Mutating an antibody Fv against Stage V sporulation protein S

The target is bacterial Stage V sporulation protein S: MDLIKVSATSRTSAVAGAIAGIFRERQSVNVQAIGASAVNQAVKALALARNYLAEDGYDVVGIPEFVDVEIDGNIRTAIRITVVQR

The starting Fv, with heavy and light chains each numbered sequentially: VH: EVQLVESGGGVVQPGGSLRLSCVASGFTFSDNSMNWVRQAPGKGLEWVAFVSGRNNLKYYAESVRGRFTISRDDSKNTVFLQMDSLRPEDTAIYYCAKKRGYISGYSYPIAFAHWGQGTLVTVSS VL: QSALTQPASVSGSPGQSITISCTGTTSAILSMDVVSWYQQHPGKAPKAIIFDASKRPSGISNRFSGSKFGNTASLTISGLQAEDEADYYCAAVGGNARTLFGGGTKVTVL

None of these antibodies has been made or assayed, so every structure and every effect on binding is a prediction.

1. Heavy Y108E + heavy I110F + light N96I scores level with the starting design. Heavy Glu108 gives up the tyrosine's contact with target Gly17, stays against target Tyr52 and forms a salt bridge to target Arg24. The larger heavy Phe110 reaches target Leu48 and Asn51 as well as Tyr52, and light Ile96 meets target Arg50. The added contacts bring no net benefit, so the starting design remains the current lead.

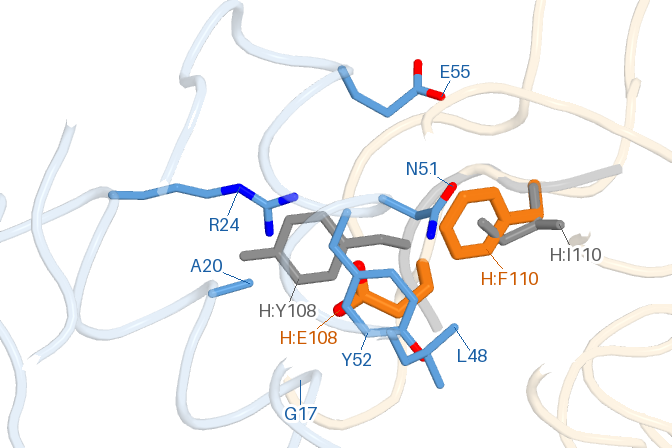
Heavy Y108E + I110F near target Arg24, Leu48 and Tyr52, with old side chains gray, new ones orange and target residues blue. Throughout, dashed lines are the polar contacts of just the one model drawn; the description keeps to bonds found in a majority of the models.

2. Heavy S52R + N55E is a large predicted loss. In the current lead, heavy Ser52 sits at the edge of target Ala54, Glu55 and Gly57, while heavy Asn55 hydrogen-bonds to that glycine's backbone. The variant cannot be placed reliably, so crowding by the long arginine and loss of the asparagine's hydrogen-bond donor are only possible explanations.

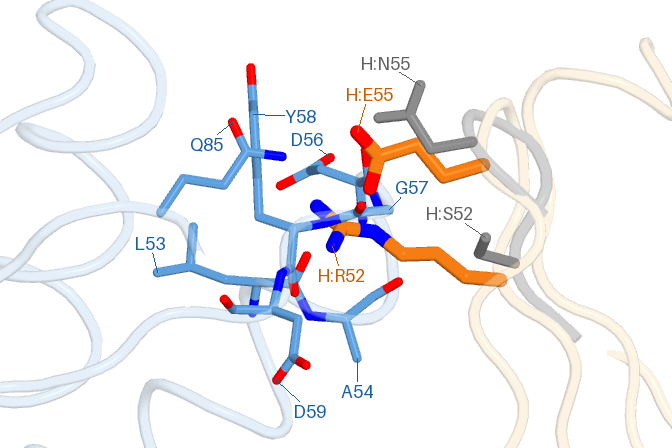
Heavy S52R + N55E laid onto the earlier design's pose, near target Ala54, Gly57 and Asp59.

3. Heavy L57Y scores below the current lead. The leucine in CDR-H2 rests against target Ala54, Gly57 and Asp59, where a helix gives way to a loop and strand. A bulky ring may not fit there, although the variant's pose is too uncertain to show it.

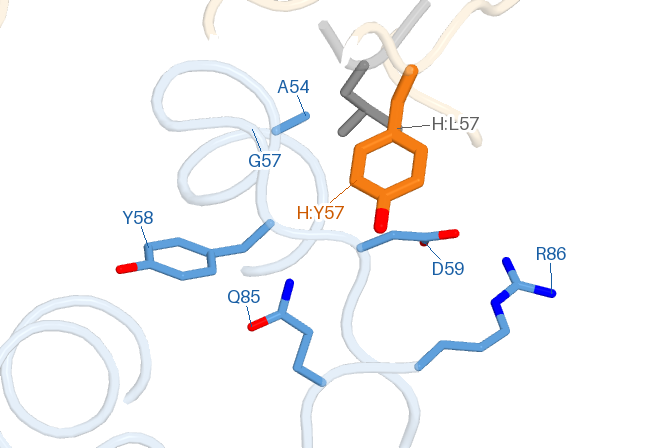
Heavy L57Y beside target Ala54, Gly57 and Asp59.

4. Heavy G101R + light D33E gives a predicted gain and becomes the current lead. Light Glu33, in CDR-L1, keeps the aspartate's salt bridge to target Arg11 and hydrogen bond to target Ser13, and with its extra methylene also bonds to that serine's backbone. In CDR-H3, heavy Tyr106 settles onto target Gly17 and Ala18. Heavy Arg101 replaces a glycine that had no lasting contact and puts positive charge near target Arg24, which looks unfavorable. Neither mutation can be credited separately.

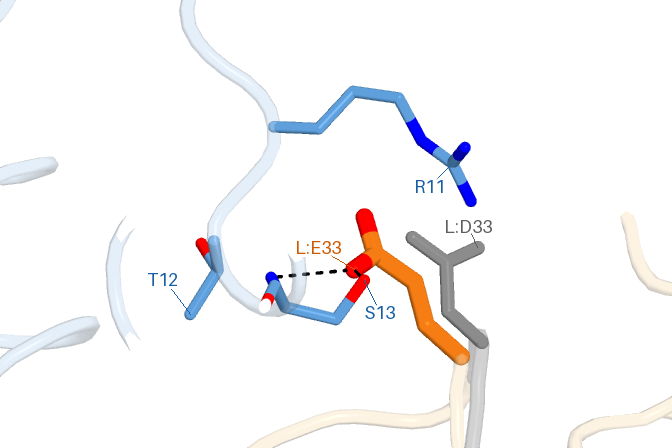
Light D33E with target Arg11, Thr12 and Ser13.

5. Heavy I110L + light V93P scores above the current lead, and both mutations are kept. Heavy Leu110 lies against target Tyr52, as the isoleucine did. In CDR-L3, light Pro93 makes firm nonpolar contact with target Leu48, which the valine only grazed. Heavy Tyr108 also shifts from target Gly17 and Ala20 toward Glu55 and Asp56, and heavy Tyr59 hydrogen-bonds to target Asp59, so the benefit may be spread across the interface.

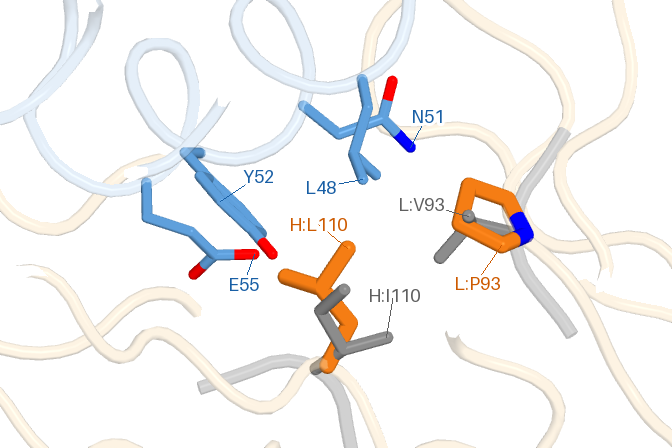
Heavy I110L + light V93P near target Leu48, Asn51 and Tyr52.

6. Heavy Y106P + heavy Y108I + light G95E leaves the prediction essentially unchanged. Heavy Pro106 retains target Gly17 but loses Ala18 and Gly21. Heavy Ile108 touches only target Glu55, where the tyrosine also reached Arg24, Tyr52 and Asp56, and light Glu95 stays peripheral. The contacts do not explain why these losses cost so little, and the current lead stands.

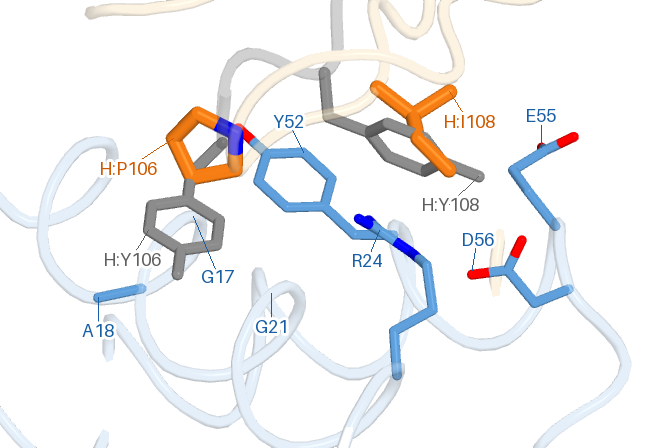
Heavy Y106P + Y108I near target Gly17, Tyr52 and Glu55.

7. Heavy G53P brings a predicted gain and is carried forward. The glycine hardly reached target Glu55, whereas the proline ring sits against target Glu55 and Asp56 at the end of their helix. The hydrogen bond to the target Gly57 backbone passes from heavy Asn55 to heavy Asn56, and heavy Tyr59 loses its bond to target Asp59. This single mutation earns the credit, probably through closer packing and perhaps by stiffening CDR-H2.

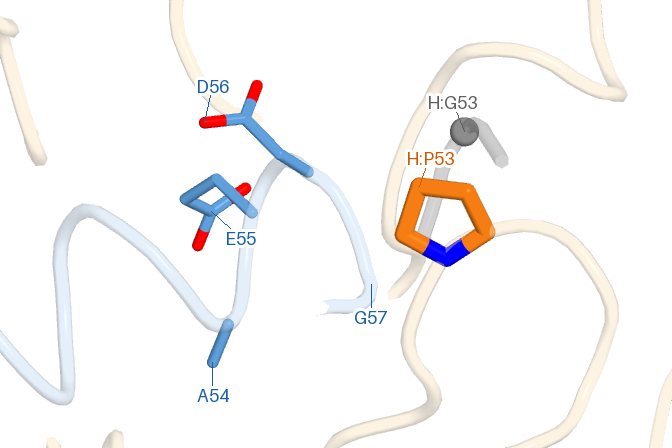
Heavy G53P beside target Glu55, Asp56 and Gly57.

8. Heavy N56W scores about the same as the current lead and is not kept. The tryptophan finds no stable partner and gives up the asparagine's hydrogen bond to the target Gly57 backbone. Heavy Asn55 takes that bond back, which may be why the change is tolerated.

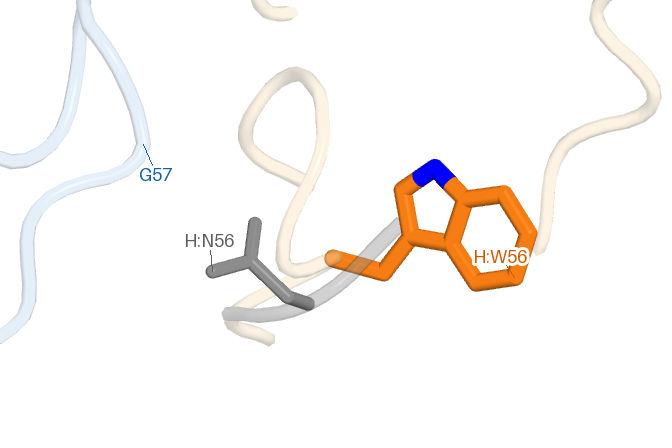
Heavy N56W with target Gly57.

9. Heavy L57E + heavy Y102H + light S31R falls far below the current lead. Heavy Glu57 replaces the leucine's packing against target Ala54 and Asp59 with a negative charge beside that aspartate, a likely source of repulsion. Heavy His102 loses the tyrosine's contact with target Arg24, and light Arg31 has no steady partner. Light Leu30 and Pro93 also come away from target Ala47 and Leu48, so the damage may have several sources.

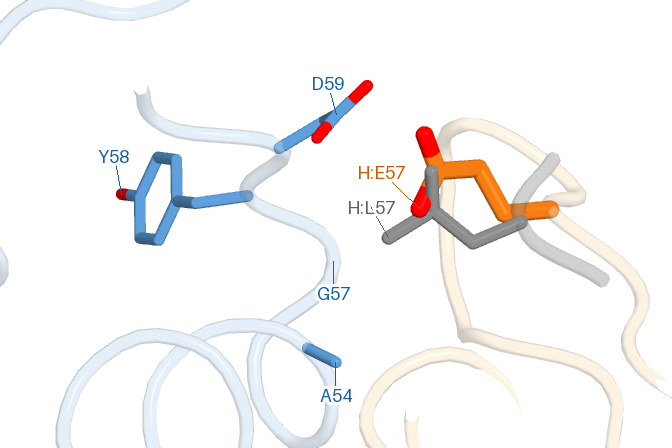
Heavy L57E near target Ala54 and Asp59.

10. With heavy S52E + Y106N, the predicted loss is large. Heavy Tyr106 covered target Gly17, Ala18 and Gly21, small residues that leave room for a ring on the helix surface; the asparagine merely brushes target Ser13 and Ala14. Heavy Glu52 meets target Gly57, but heavy Asn56 loses its hydrogen bond there and heavy Leu57 leaves target Ala54. Since variant 6 tolerates proline at heavy 106, the disturbance in CDR-H2 may matter more.

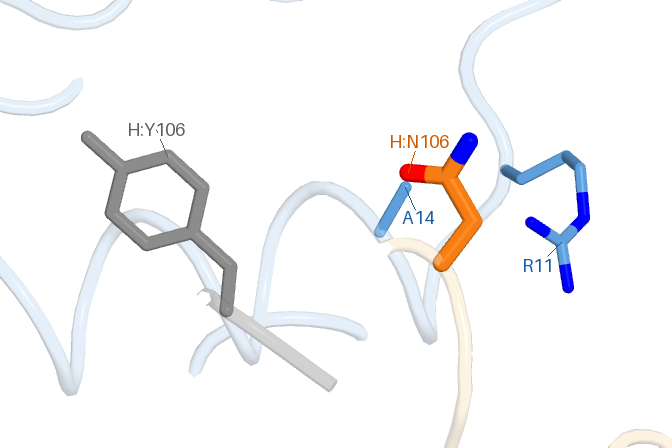
Heavy Y106N near target Arg11 and Ala14, with the old binder laid onto the new pose.

11. Heavy S107P + light A97N + light R98K is predicted to be neutral. Heavy Pro107 picks up target Gly17 and Tyr52, but its neighbor, heavy Tyr106, lets go of target Gly17 and Ala18. Light Asn97 bonds to target Asn51, as the alanine's backbone did, and adds a hydrogen bond to target Glu55. Light 98 has no lasting contact either way. The changes seem to cancel, and none is kept.

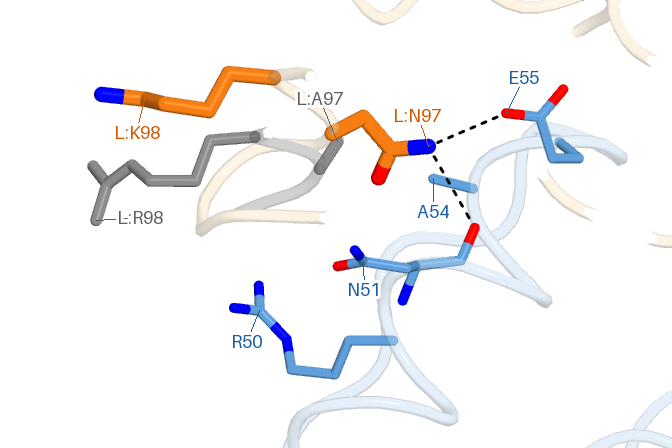
Light A97N + R98K with target Asn51 and Glu55.

12. Heavy S33Y + S52M + Y108W scores far below the current lead. All three side chains grow, replacing heavy Ser33, which hydrogen-bonds to target Glu55, heavy Ser52 beside target Ala54 and Gly57, and heavy Tyr108 on target Tyr52. No dependable pose emerges, so overcrowding at the two serine sites is only an inference.

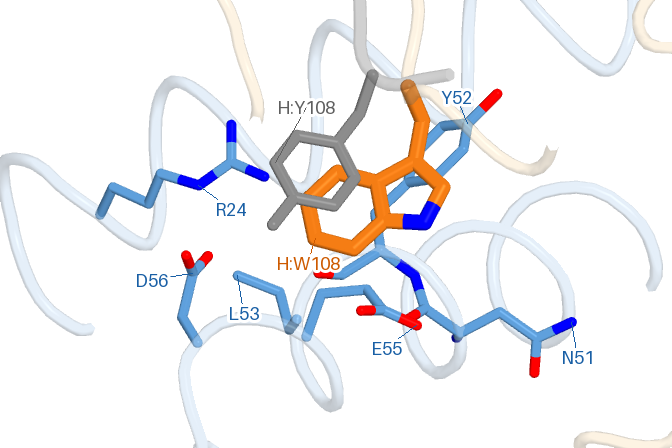
Heavy Y108W laid onto the earlier design's pose, near target Arg24, Tyr52 and Glu55.

13. Heavy Y102F makes no appreciable difference to the prediction, and the current lead stays. Without its hydroxyl, the ring loses contact with target Arg24. Heavy Tyr108 engages that arginine instead and heavy Arg101 bonds to the target Glu55 backbone, possibly compensating.

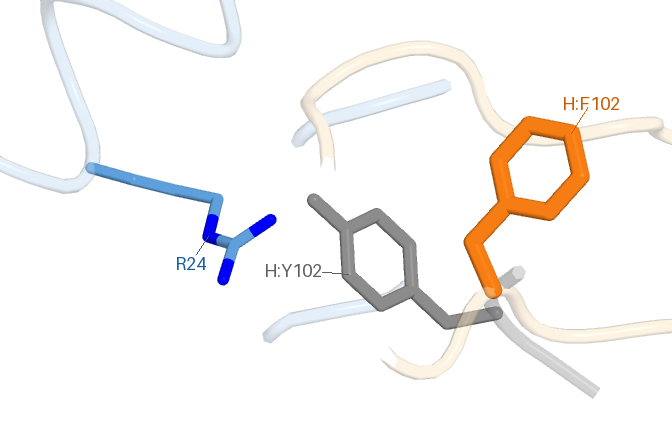
Heavy Y102F with target Arg24.

14. Heavy P53F + heavy Y106F + light N96L produces a large predicted loss. Heavy Phe53 keeps target Asp56 but loses Glu55, and heavy Phe106 no longer reaches target Gly21. Light Leu96 trades a hydrogen bond to target Arg50 for packing and bonds to target Asn51 through its backbone, while light Gly94 and Pro93 release target Asn51 and Leu48. Removing the proline that helped in variant 7 is a plausible cause, though it is not isolated here.

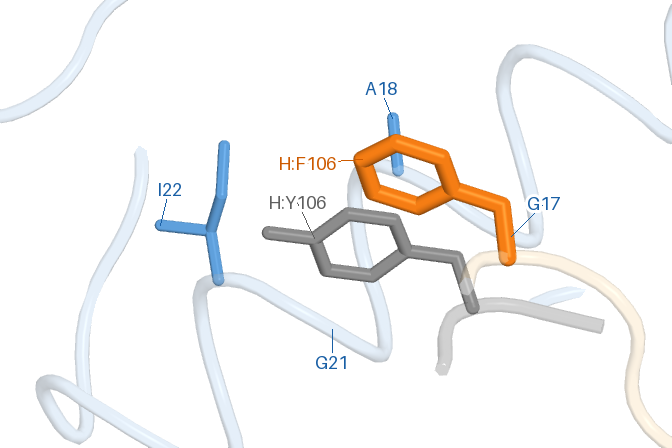
Heavy Y106F near target Gly17, Ala18 and Gly21.

15. Heavy Y108E + heavy A111V + light I29V scores above the current lead and replaces it. Heavy Glu108 keeps the tyrosine's contact with target Tyr52, touches Glu55 and forms a salt bridge to Arg24, though it lies near the like-charged target Asp56. Heavy Arg101 now engages target Glu55, while itself approaching Arg24. Neither valine makes a stable target contact. Y108E was also part of the neutral variant 1, so its value may depend on context, perhaps on heavy Arg101 balancing its charge, or the valines may help indirectly.

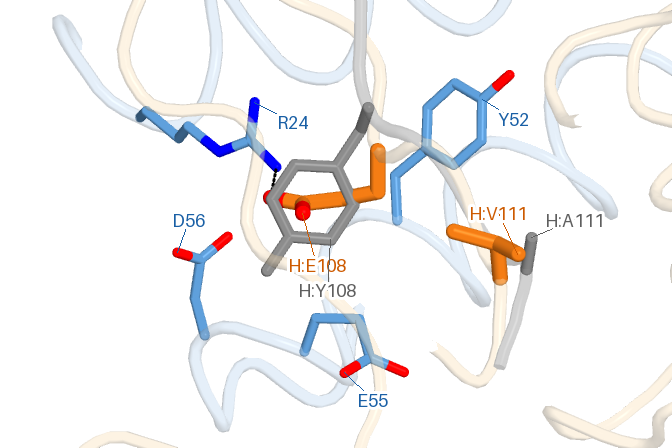
Heavy Y108E + A111V near target Arg24, Tyr52, Glu55 and Asp56.

Variant 15 is the best design overall, scoring far above the start with a confidently predicted interface. It carries heavy G53P + G101R + Y108E + I110L + A111V and light I29V + D33E + V93P.

Its sequence is: VH: EVQLVESGGGVVQPGGSLRLSCVASGFTFSDNSMNWVRQAPGKGLEWVAFVSPRNNLKYYAESVRGRFTISRDDSKNTVFLQMDSLRPEDTAIYYCAKKRRYISGYSEPLVFAHWGQGTLVTVSS VL: QSALTQPASVSGSPGQSITISCTGTTSAVLSMEVVSWYQQHPGKAPKAIIFDASKRPSGISNRFSGSKFGNTASLTISGLQAEDEADYYCAAPGGNARTLFGGGTKVTVL

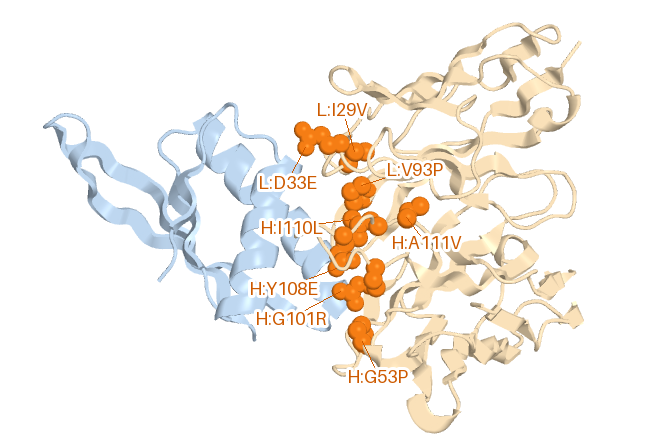
The final complex, with the target pale blue, the binder pale orange and side chains that differ from the start as orange spheres.

The predictions favor a binder that grips the acidic end of the target helix running through Ala47 to Asp56. Target Glu55 takes a hydrogen bond from heavy Ser33 and a salt bridge from heavy Lys99, while target Asp56 pairs with heavy Arg101. A compact proline at heavy 53 lies against both, and is the only mutation shown to help on its own. Just beyond, the target Gly57 backbone suits an asparagine at heavy 55 or 56, and target Asp59 a leucine at heavy 57.

Along that helix, the favored side chains are nonpolar: light Leu30 on target Ala47, light Pro93 on target Leu48 and heavy Leu110 on target Tyr52, with the CDR-L3 backbone bonding to target Asn51. Elsewhere, the best-scoring design sets glutamates at light 33 and heavy 108 against target Arg11 and Arg24, and lays heavy Tyr106 over target Gly17 and Gly21.

The predictions argue mainly against bulk or added charge in CDR-H2. Tyrosine at heavy 57 loses on its own, and every variant with a larger residue at heavy 52, phenylalanine at heavy 53 or glutamate at heavy 57 scores far lower, although each carries other mutations too.